User: What surface does this nanobody cover on its target, a diguanylate cyclase phosphodiesterase domain-containing protein from Companilactobacillus? Residues are numbered sequentially along each chain, without an antibody scheme.

Target sequence: MSLQNIKEFSLLLHQYNIALVIDDVGTGSNTFDNIKFLLPYVDKIKLAMQNLRMENRAEEIPGYIAFWVKQAKKYCLDMVLEGVEDSNDQVLAEKFGIDLQQGYLYGKPSMV

Starting nanobody: EVQLVESGGGLVQAGGSLRLSCVASGITLEDRYLAWYRQPPGNERDWVATIFEDIPSYADSVKGRFTVSRDNAKNTLYLQMNSLEPEDTATYYCWDFNSNIWGQGTLVTVSS

This is the structural model for those sequences.
Amino acid sequence: MSLQNIKEFSLLLHQYNIALVIDDVGTGSNTFDNIKFLLPYVDKIKLAMQNLRMENRAEEIPGYIAFWVKQAKKYCLDMVLEGVEDSNDQVLAEKFGIDLQQGYLYGKPSMV
Amino acid sequence: EVQLVESGGGLVQAGGSLRLSCVASGITLEDRYLAWYRQPPGNERDWVATIFEDIPSYADSVKGRFTVSRDNAKNTLYLQMNSLEPEDTATYYCWDFNSNIWGQGTLVTVSS
Repeated sequence: MSLQNIKEFSLLLHQYNIALVIDDVGTGSNTFDNIKFLLPYVDKIKLAMQNLRMENRAEEIPGYIAFWVKQAKKYCLDMVLEGVEDSNDQVLAEKFGIDLQQGYLYGKPSMV
Repeated sequence: EVQLVESGGGLVQAGGSLRLSCVASGITLEDRYLAWYRQPPGNERDWVATIFEDIPSYADSVKGRFTVSRDNAKNTLYLQMNSLEPEDTATYYCWDFNSNIWGQGTLVTVSS
């Protein structure tokens, strides 16, 4: 799909009030480099913290969140945290200014 | 083609020092989330150190002994390893989170 086609598709979805979401950012094939050209045209990203836990990489979760919070602010994206398990996750979300409701970040990030 | 190439591994006596290098091609390391991991013989890969926005983080087992840094002009990530212990024996890997690309590794052997 060309960049022009992605831009036109995003505008069409916005006319119908439909949010465009990228799942599992930063894991699998959805690396930042692979998806960054899409970020100006999407509304939400989902972070899959459980994928890091299953790979015994829980120590990376704060950095994973910090990276994507920066991107969400830069590209004005809503963030969804998946795999919120306990109060430690809530403390971490509060540290980065994420307003948790079932792992959602509500409100638009400010410009840099 | 994106590549990360580690070098600087070798045999060193306990208490000694080594500096590992990870030279990148096909990408620019500036502003990336970069890490060092290590895989001890017969064990799983463990996180060692991360650098993001020029702020380093370290695993407890290496804190105070290892230093991660980046030279943007040389497009190179470094790991300075001091006060080496036999438990530091491992293959060391450079990792770029933004692309999810790993180097091929460099072997460090610490003899007693």

Reply: It covers a mostly helical patch, where the target's aromatic Phe32, Tyr64 and Phe67 are bordered by charged Asp33, Glu59, Glu60 and Lys70. Every structure and outcome here is a computed view of the interface, not a laboratory measurement. Each candidate mutates the incumbent, the best nanobody so far, and is compared with it.

User: What do Ile27 to Arg, Phe52 to Arg and Phe97 to Leu do to the interaction?

Reply: They loosen it greatly in the prediction, which finds no reliable pose. Ile27 makes no steady contact, but Phe52 in CDR2 rests on target Phe67, and Phe97 in CDR3 on target Gly26, Tyr64 and Phe67. Losing both rings plausibly strips away nonpolar packing. The starting design stays.

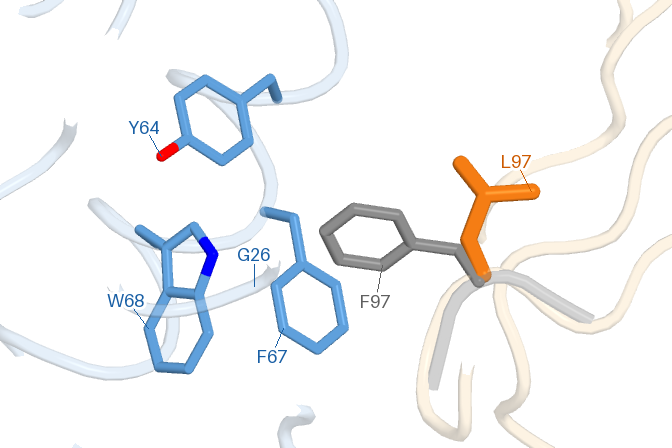
Phe97 to Leu, overlaid on the earlier pose near target Tyr64 and Phe67, with the old side chain gray, the new orange and target residues blue. Only one of the repeated predictions is pictured each time, with dashes for its possible hydrogen bonds; the text counts only contacts that most of the models share.

User: Suppose someone swaps in Asn98 to Phe. Is that an upgrade?

Reply: No, a large predicted downgrade. Asn98 in CDR3 lies against target Phe32 and Phe67, and its backbone hydrogen-bonds to the backbone of target Phe32 and Asp33. With Phe, no convincing pose emerges, perhaps because the ring cannot fit so close an approach.

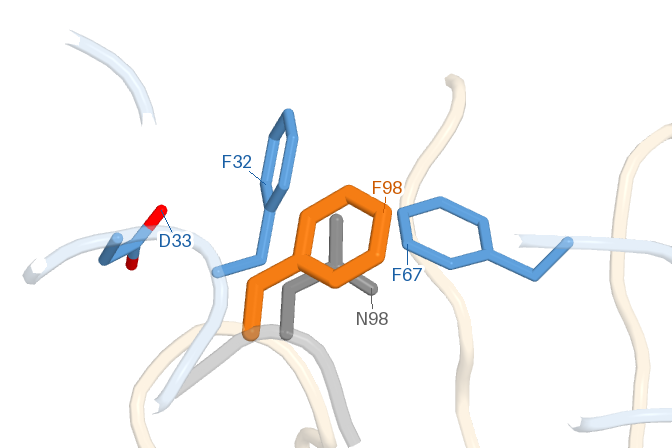
Asn98 to Phe beside target Phe32, Asp33 and Phe67.

User: Rate Tyr33 to Phe, Asn98 to Asp and Ser99 to Asp: helps, hurts or neutral?

Reply: The set hurts badly, by prediction, leaving the placement uncertain. Tyr33 in CDR1 packs against target Gly63 and Phe67, while Ser99 grazes target Thr31 and Asp33. Two new acids near that aspartate might be repelled, but no mutation is isolated.

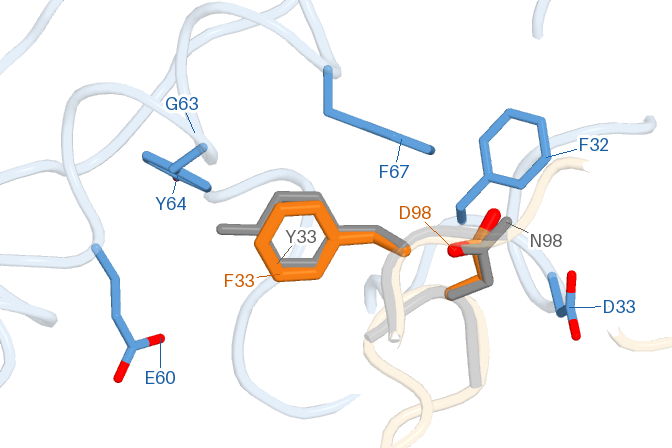
Tyr33 to Phe and Asn98 to Asp, overlaid on the earlier pose near target Phe32, Asp33 and Phe67.

User: Are Thr28 to Asp and Asn100 to Ser likely to harm binding?

Reply: No, they are predicted to be beneficial, and this becomes the incumbent. Position 28 in CDR1 has no steady contact either way. Asn100 in CDR3 brushes target Gly28 and Thr31, and Ser only Thr31, so local contacts explain little. Elsewhere, binder Tyr37 gains a hydrogen bond to target Arg57, Phe52 meets target Lys70, and binder Asp60 makes a backbone hydrogen bond with target Glu59.

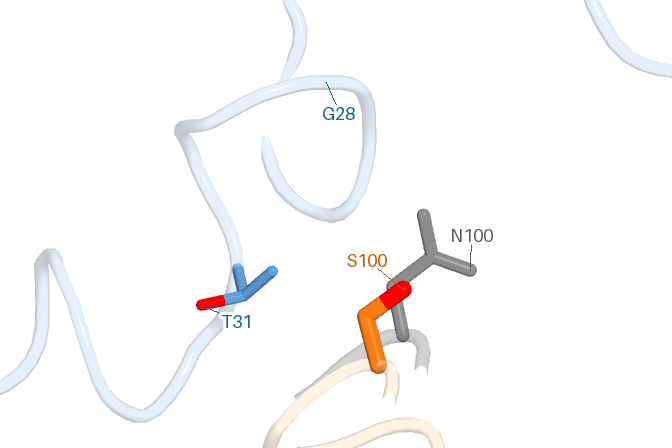
Asn100 to Ser beside target Gly28 and Thr31.

User: Does Ser99 to Glu raise binding?

Reply: It doesn't; predicted binding falls sharply, with no dependable pose. Serine only skims target Thr31 and Asp33, so its contacts don't explain the loss. A longer, charged side chain seems poorly accommodated in this particular design.

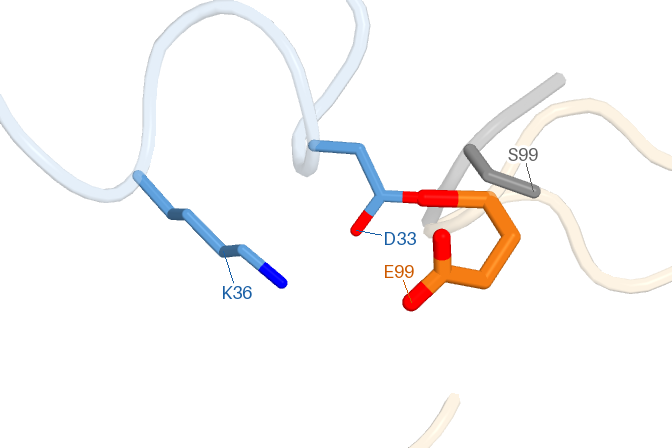
Ser99 to Glu near target Asp33 and Lys36.

User: How does pairing Phe97 to Tyr with Ser99 to Glu affect the interaction?

Reply: The modelled interaction is far looser, and the pose unresolved. Phe97 normally nestles against target Gly26, Tyr64, Phe67 and Trp68. Since Glu99 alone causes a similar collapse, this says little about the tyrosine.

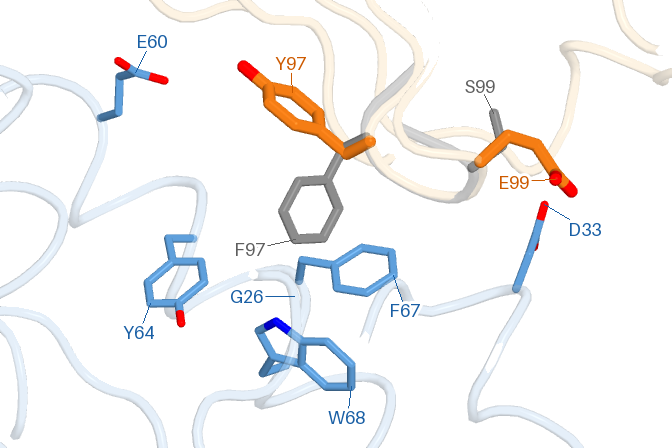
Phe97 to Tyr and Ser99 to Glu, overlaid on the earlier pose near target Asp33, Tyr64 and Trp68.

User: Would Arg32 to Ser, Asn98 to Asp and Ser100 to Asp be an upgrade?

Reply: No, a steep predicted downgrade, without a credible pose. Arg32 in CDR1 gives up its salt bridge to target Asp33, while acids replace the closely packed Asn98 and the peripheral Ser100. The added negative charge may suit this spot poorly, though the effects cannot be separated.

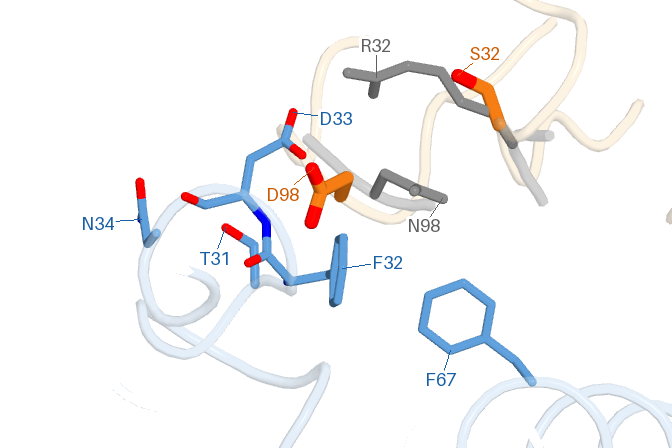
Asn98 to Asp and Arg32 to Ser, overlaid on the earlier pose near target Phe32 and Asp33.

User: How do Tyr33 to Leu, Ser99 to Glu and Ser100 to Asn rate?

Reply: They help, according to the prediction, and all three carry forward. The pose shifts. Leu33 packs against target Tyr64 and Phe67, where tyrosine met Gly63 and Phe67. Glu99 forms a salt bridge with target Lys36, and Asn100 lightly touches target Thr31 and Asp33.

Binder Asp31 now pairs with target Lys70, and Trp47 engages target Arg57 and Glu60. Binder Arg32 loses target Asp33, and Tyr37 loses target Glu60. The smaller leucine may permit a seating that accommodates Glu99, but that is an inference.

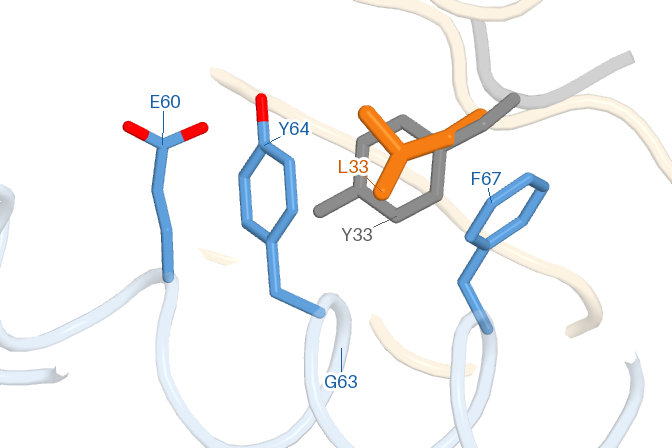
Tyr33 to Leu beside target Gly63, Tyr64 and Phe67.

User: Is reverting Glu99 to Ser likely to be harmful?

Reply: No, it is predicted to be neutral, and the incumbent keeps Glu99. The bridge to target Lys36 disappears, but binder Arg32 regains target Asp33 and Tyr37 regains target Glu60, while Trp47 and Thr50 lose contacts. These exchanges apparently balance, so the Lys36 bridge looks dispensable.

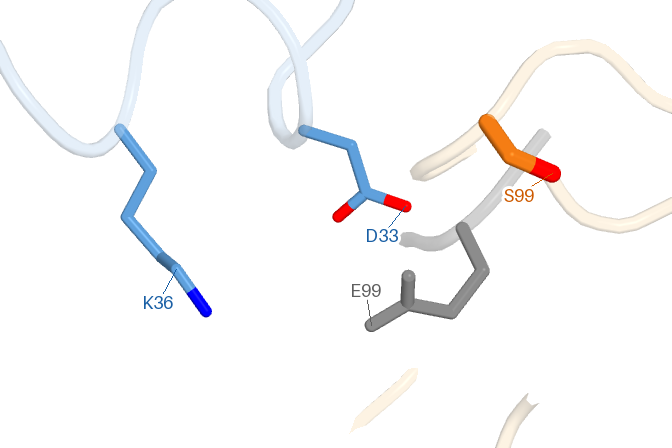
Glu99 to Ser near target Asp33 and Lys36.

User: Does Asn98 to Glu increase binding?

Reply: It doesn't; it greatly lowers predicted binding, and no trustworthy pose remains. Asn98 sits against target Phe32 and Phe67, with a backbone hydrogen bond to target Asp33. Glutamate is longer and charged, probably awkward between those rings.

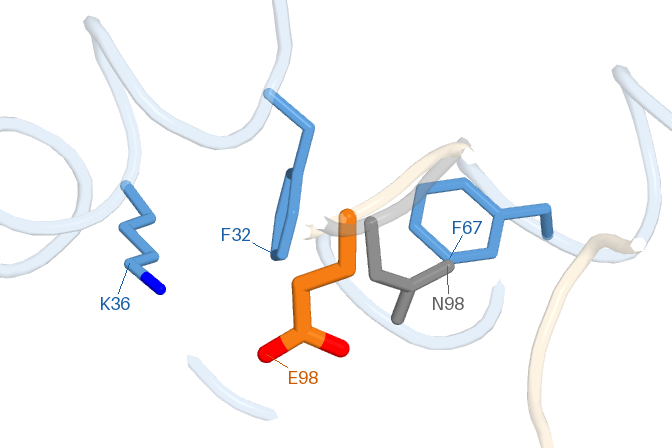
Asn98 to Glu, overlaid on the earlier pose near target Phe32, Lys36 and Phe67.

User: What does Glu99 to Ala do to the interaction?

Reply: Nothing notable; the predicted interaction holds, and the incumbent stays. Alanine trades the bridge to target Lys36 for packing against target Asp33. Among other exchanges, binder Arg32 recovers its bridge to Asp33 while binder Asp31 loses target Lys70. Small side chains seem sufficient here.

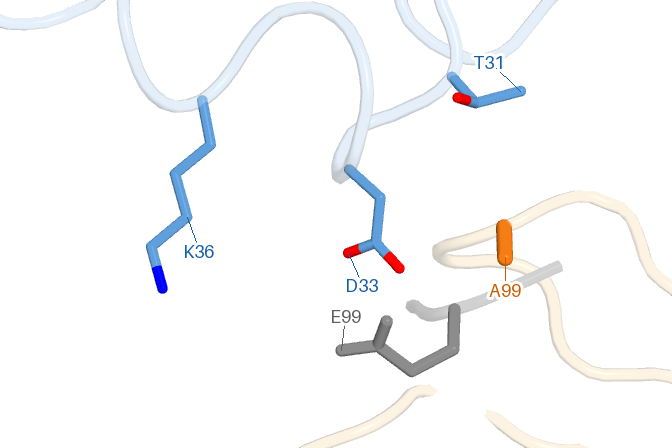
Glu99 to Ala near target Thr31, Asp33 and Lys36.

User: Suppose Asp31 to Glu, Leu33 to Ile and Phe52 to Tyr go in. An upgrade?

Reply: No, a major predicted downgrade, with no settled pose. Asp31 pairs with target Lys70, Leu33 contacts target Tyr64 and Phe67, and Phe52 covers target Ala66 and Phe67. Each swap is conservative, but extra length, altered branching or an added hydroxyl could upset a close fit.

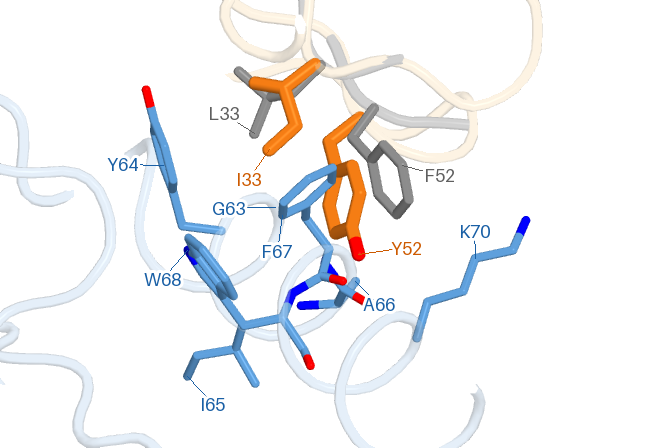
Phe52 to Tyr and Leu33 to Ile, overlaid on the earlier pose near target Tyr64, Ala66 and Phe67.

User: Do Thr50 to Arg, Tyr58 to Asp and Asn98 to Leu help, hurt or make no difference?

Reply: They hurt predicted binding, and the nanobody adopts a different pose. In CDR2, Thr50 had hydrogen-bonded to target Glu60 and Tyr58 had grazed target Glu59. Arg50 instead bonds to the backbone of target Leu39, Pro40, Val42 and Tyr75, Asp58 brushes target Asp78, and Leu98 has no steady partner. The new contacts apparently cannot replace the old, so the incumbent stands.

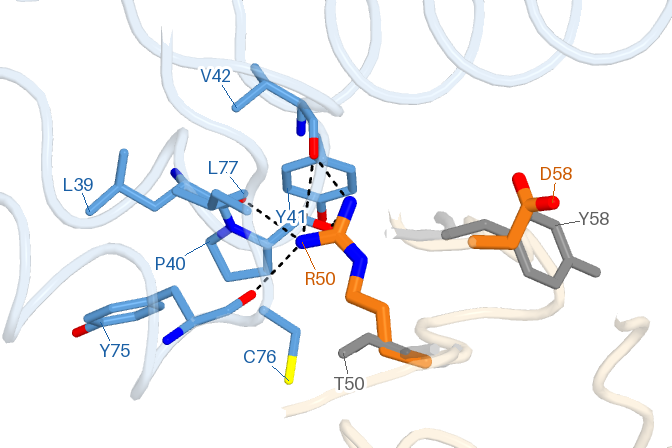
Thr50 to Arg and Tyr58 to Asp, with the old binder overlaid on the new pose near target Leu39, Pro40 and Tyr75.

User: Are Leu33 to Met, Phe52 to Leu and Phe97 to Gln likely to be harmful?

Reply: Yes, very harmful in the prediction, which cannot place the binder confidently. All three original residues touch target Phe67, and Phe97 also reaches target Gly26, Phe32, Tyr64 and Trp68. Removing two rings and adding a polar amide probably erodes this hydrophobic core.

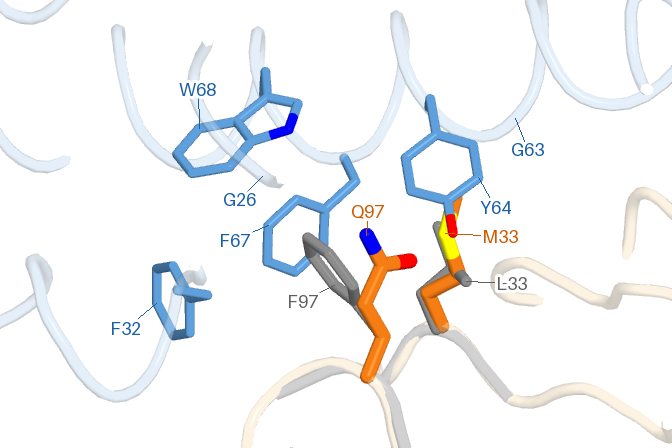
Phe97 to Gln and Leu33 to Met, overlaid on the earlier pose near target Phe32, Tyr64 and Phe67.

User: Does Phe97 to Tyr alone raise binding?

Reply: It does raise predicted binding, and becomes the incumbent. The ring still packs against target Phe32, Tyr64 and Phe67, and now Thr31. Tyr97 also hydrogen-bonds to target Trp68 and the backbone of target Gly26 and Phe32. Its hydroxyl likely satisfies polar groups that phenylalanine could only sit beside.

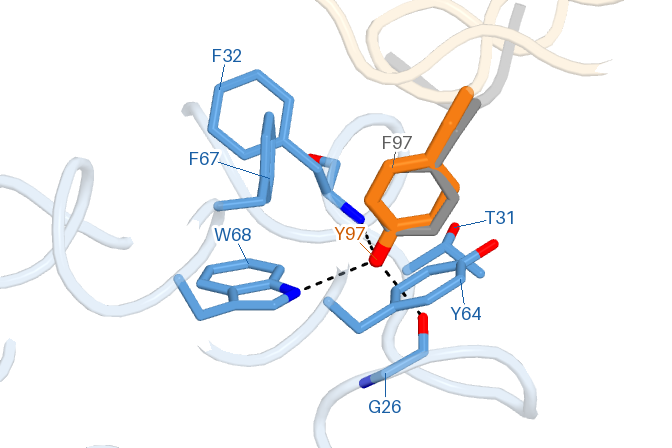
Phe97 to Tyr among target Gly26, Phe32, Tyr64, Phe67 and Trp68.

User: What does Asn98 to His do to the interaction?

Reply: It loosens the predicted interaction drastically, leaving no clear pose. Asn98 is tucked against target Phe32 and Phe67. Histidine can also hydrogen-bond, so its bulkier shape is the likelier problem.

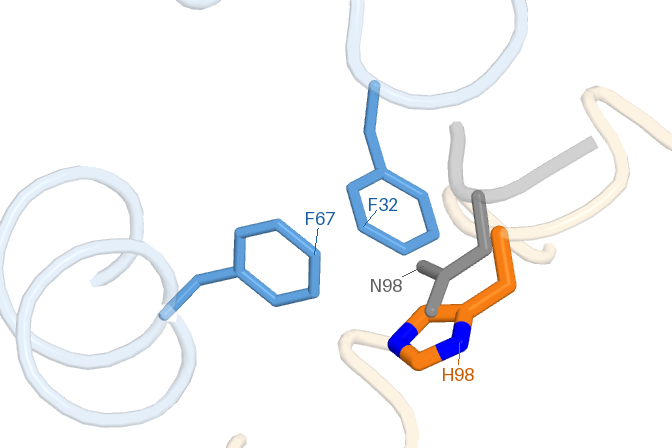
Asn98 to His beside target Phe32 and Phe67.

User: Would Tyr58 to Lys be an upgrade?

Reply: No, more of a wash in the prediction, so Tyr58 stays. A glancing contact with target Glu59 becomes a backbone hydrogen bond, but no salt bridge forms. This side chain seems to matter little.

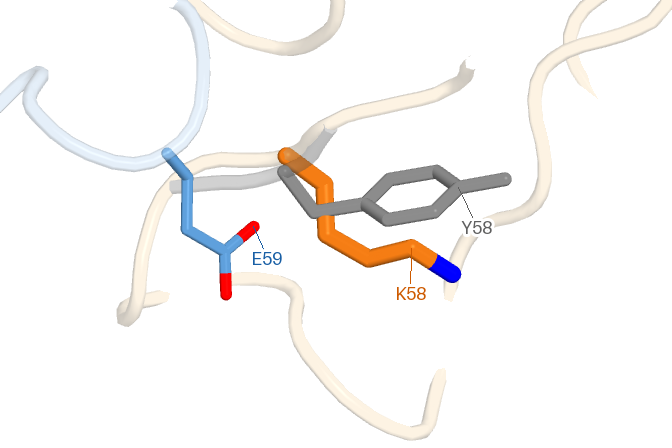
Tyr58 to Lys beside target Glu59.

User: Rate Leu33 to Glu with Phe52 to Arg.

Reply: The pair hurts severely, by prediction, and yields no reliable pose. Leu33 and Phe52 cover target Tyr64, Ala66 and Phe67. Burying charges against that largely nonpolar surface is probably costly.

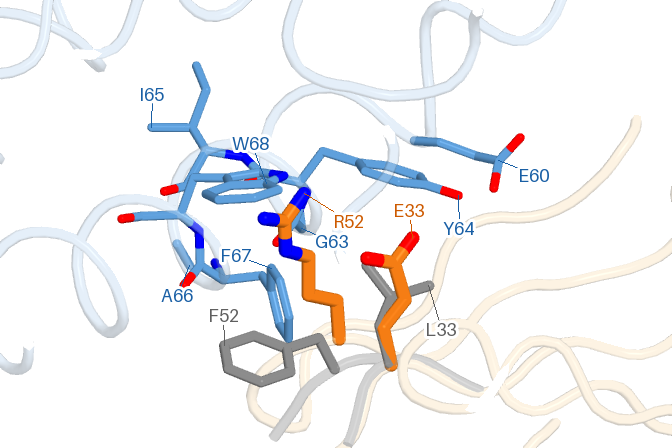
Phe52 to Arg and Leu33 to Glu, overlaid on the earlier pose near target Tyr64, Ala66 and Phe67.

User: Which design comes out best, and what does this target want?

Reply: The best carries Thr28 to Asp, Tyr33 to Leu, Phe97 to Tyr and Ser99 to Glu, with Asn100 restored. It is predicted to bind far better than the start, with a confident interface.

Final nanobody: EVQLVESGGGLVQAGGSLRLSCVASGIDLEDRLLAWYRQPPGNERDWVATIFEDIPSYADSVKGRFTVSRDNAKNTLYLQMNSLEPEDTATYYCWDYNENIWGQGTLVTVSS

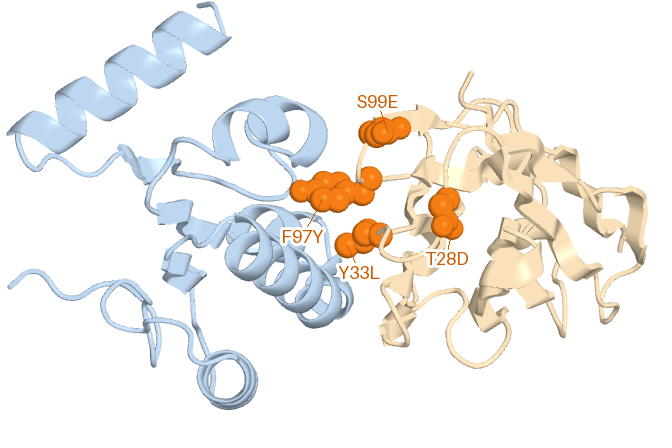
The final complex, with the target pale blue, the binder pale orange and side chains that differ from the start as orange spheres.

The predictions favor close packing around target Phe67 by binder positions 33, 52, 97 and 98. Position 97 favors tyrosine, combining a ring with hydrogen bonding. Position 98 favors compact, neutral asparagine: Phe, Glu and His each fare far worse alone. Leu33 and Phe52 supply nonpolar cover, though neither is tested singly.

Around this core, the modelled interface pairs binder Asp31 and Glu53 with target Lys70, binder Lys63 with target Glu59, binder Thr50 with target Glu60, and binder Tyr37 and Trp47 with target Arg57. Position 58 accepts Tyr or Lys. Position 99 accepts Glu, Ser or Ala once Leu33 and Asn100 are present.

The predictions argue against replacing Asn98, putting charges on the aromatic patch, removing the rings at 52 and 97, or judging a mutation apart from its neighbors.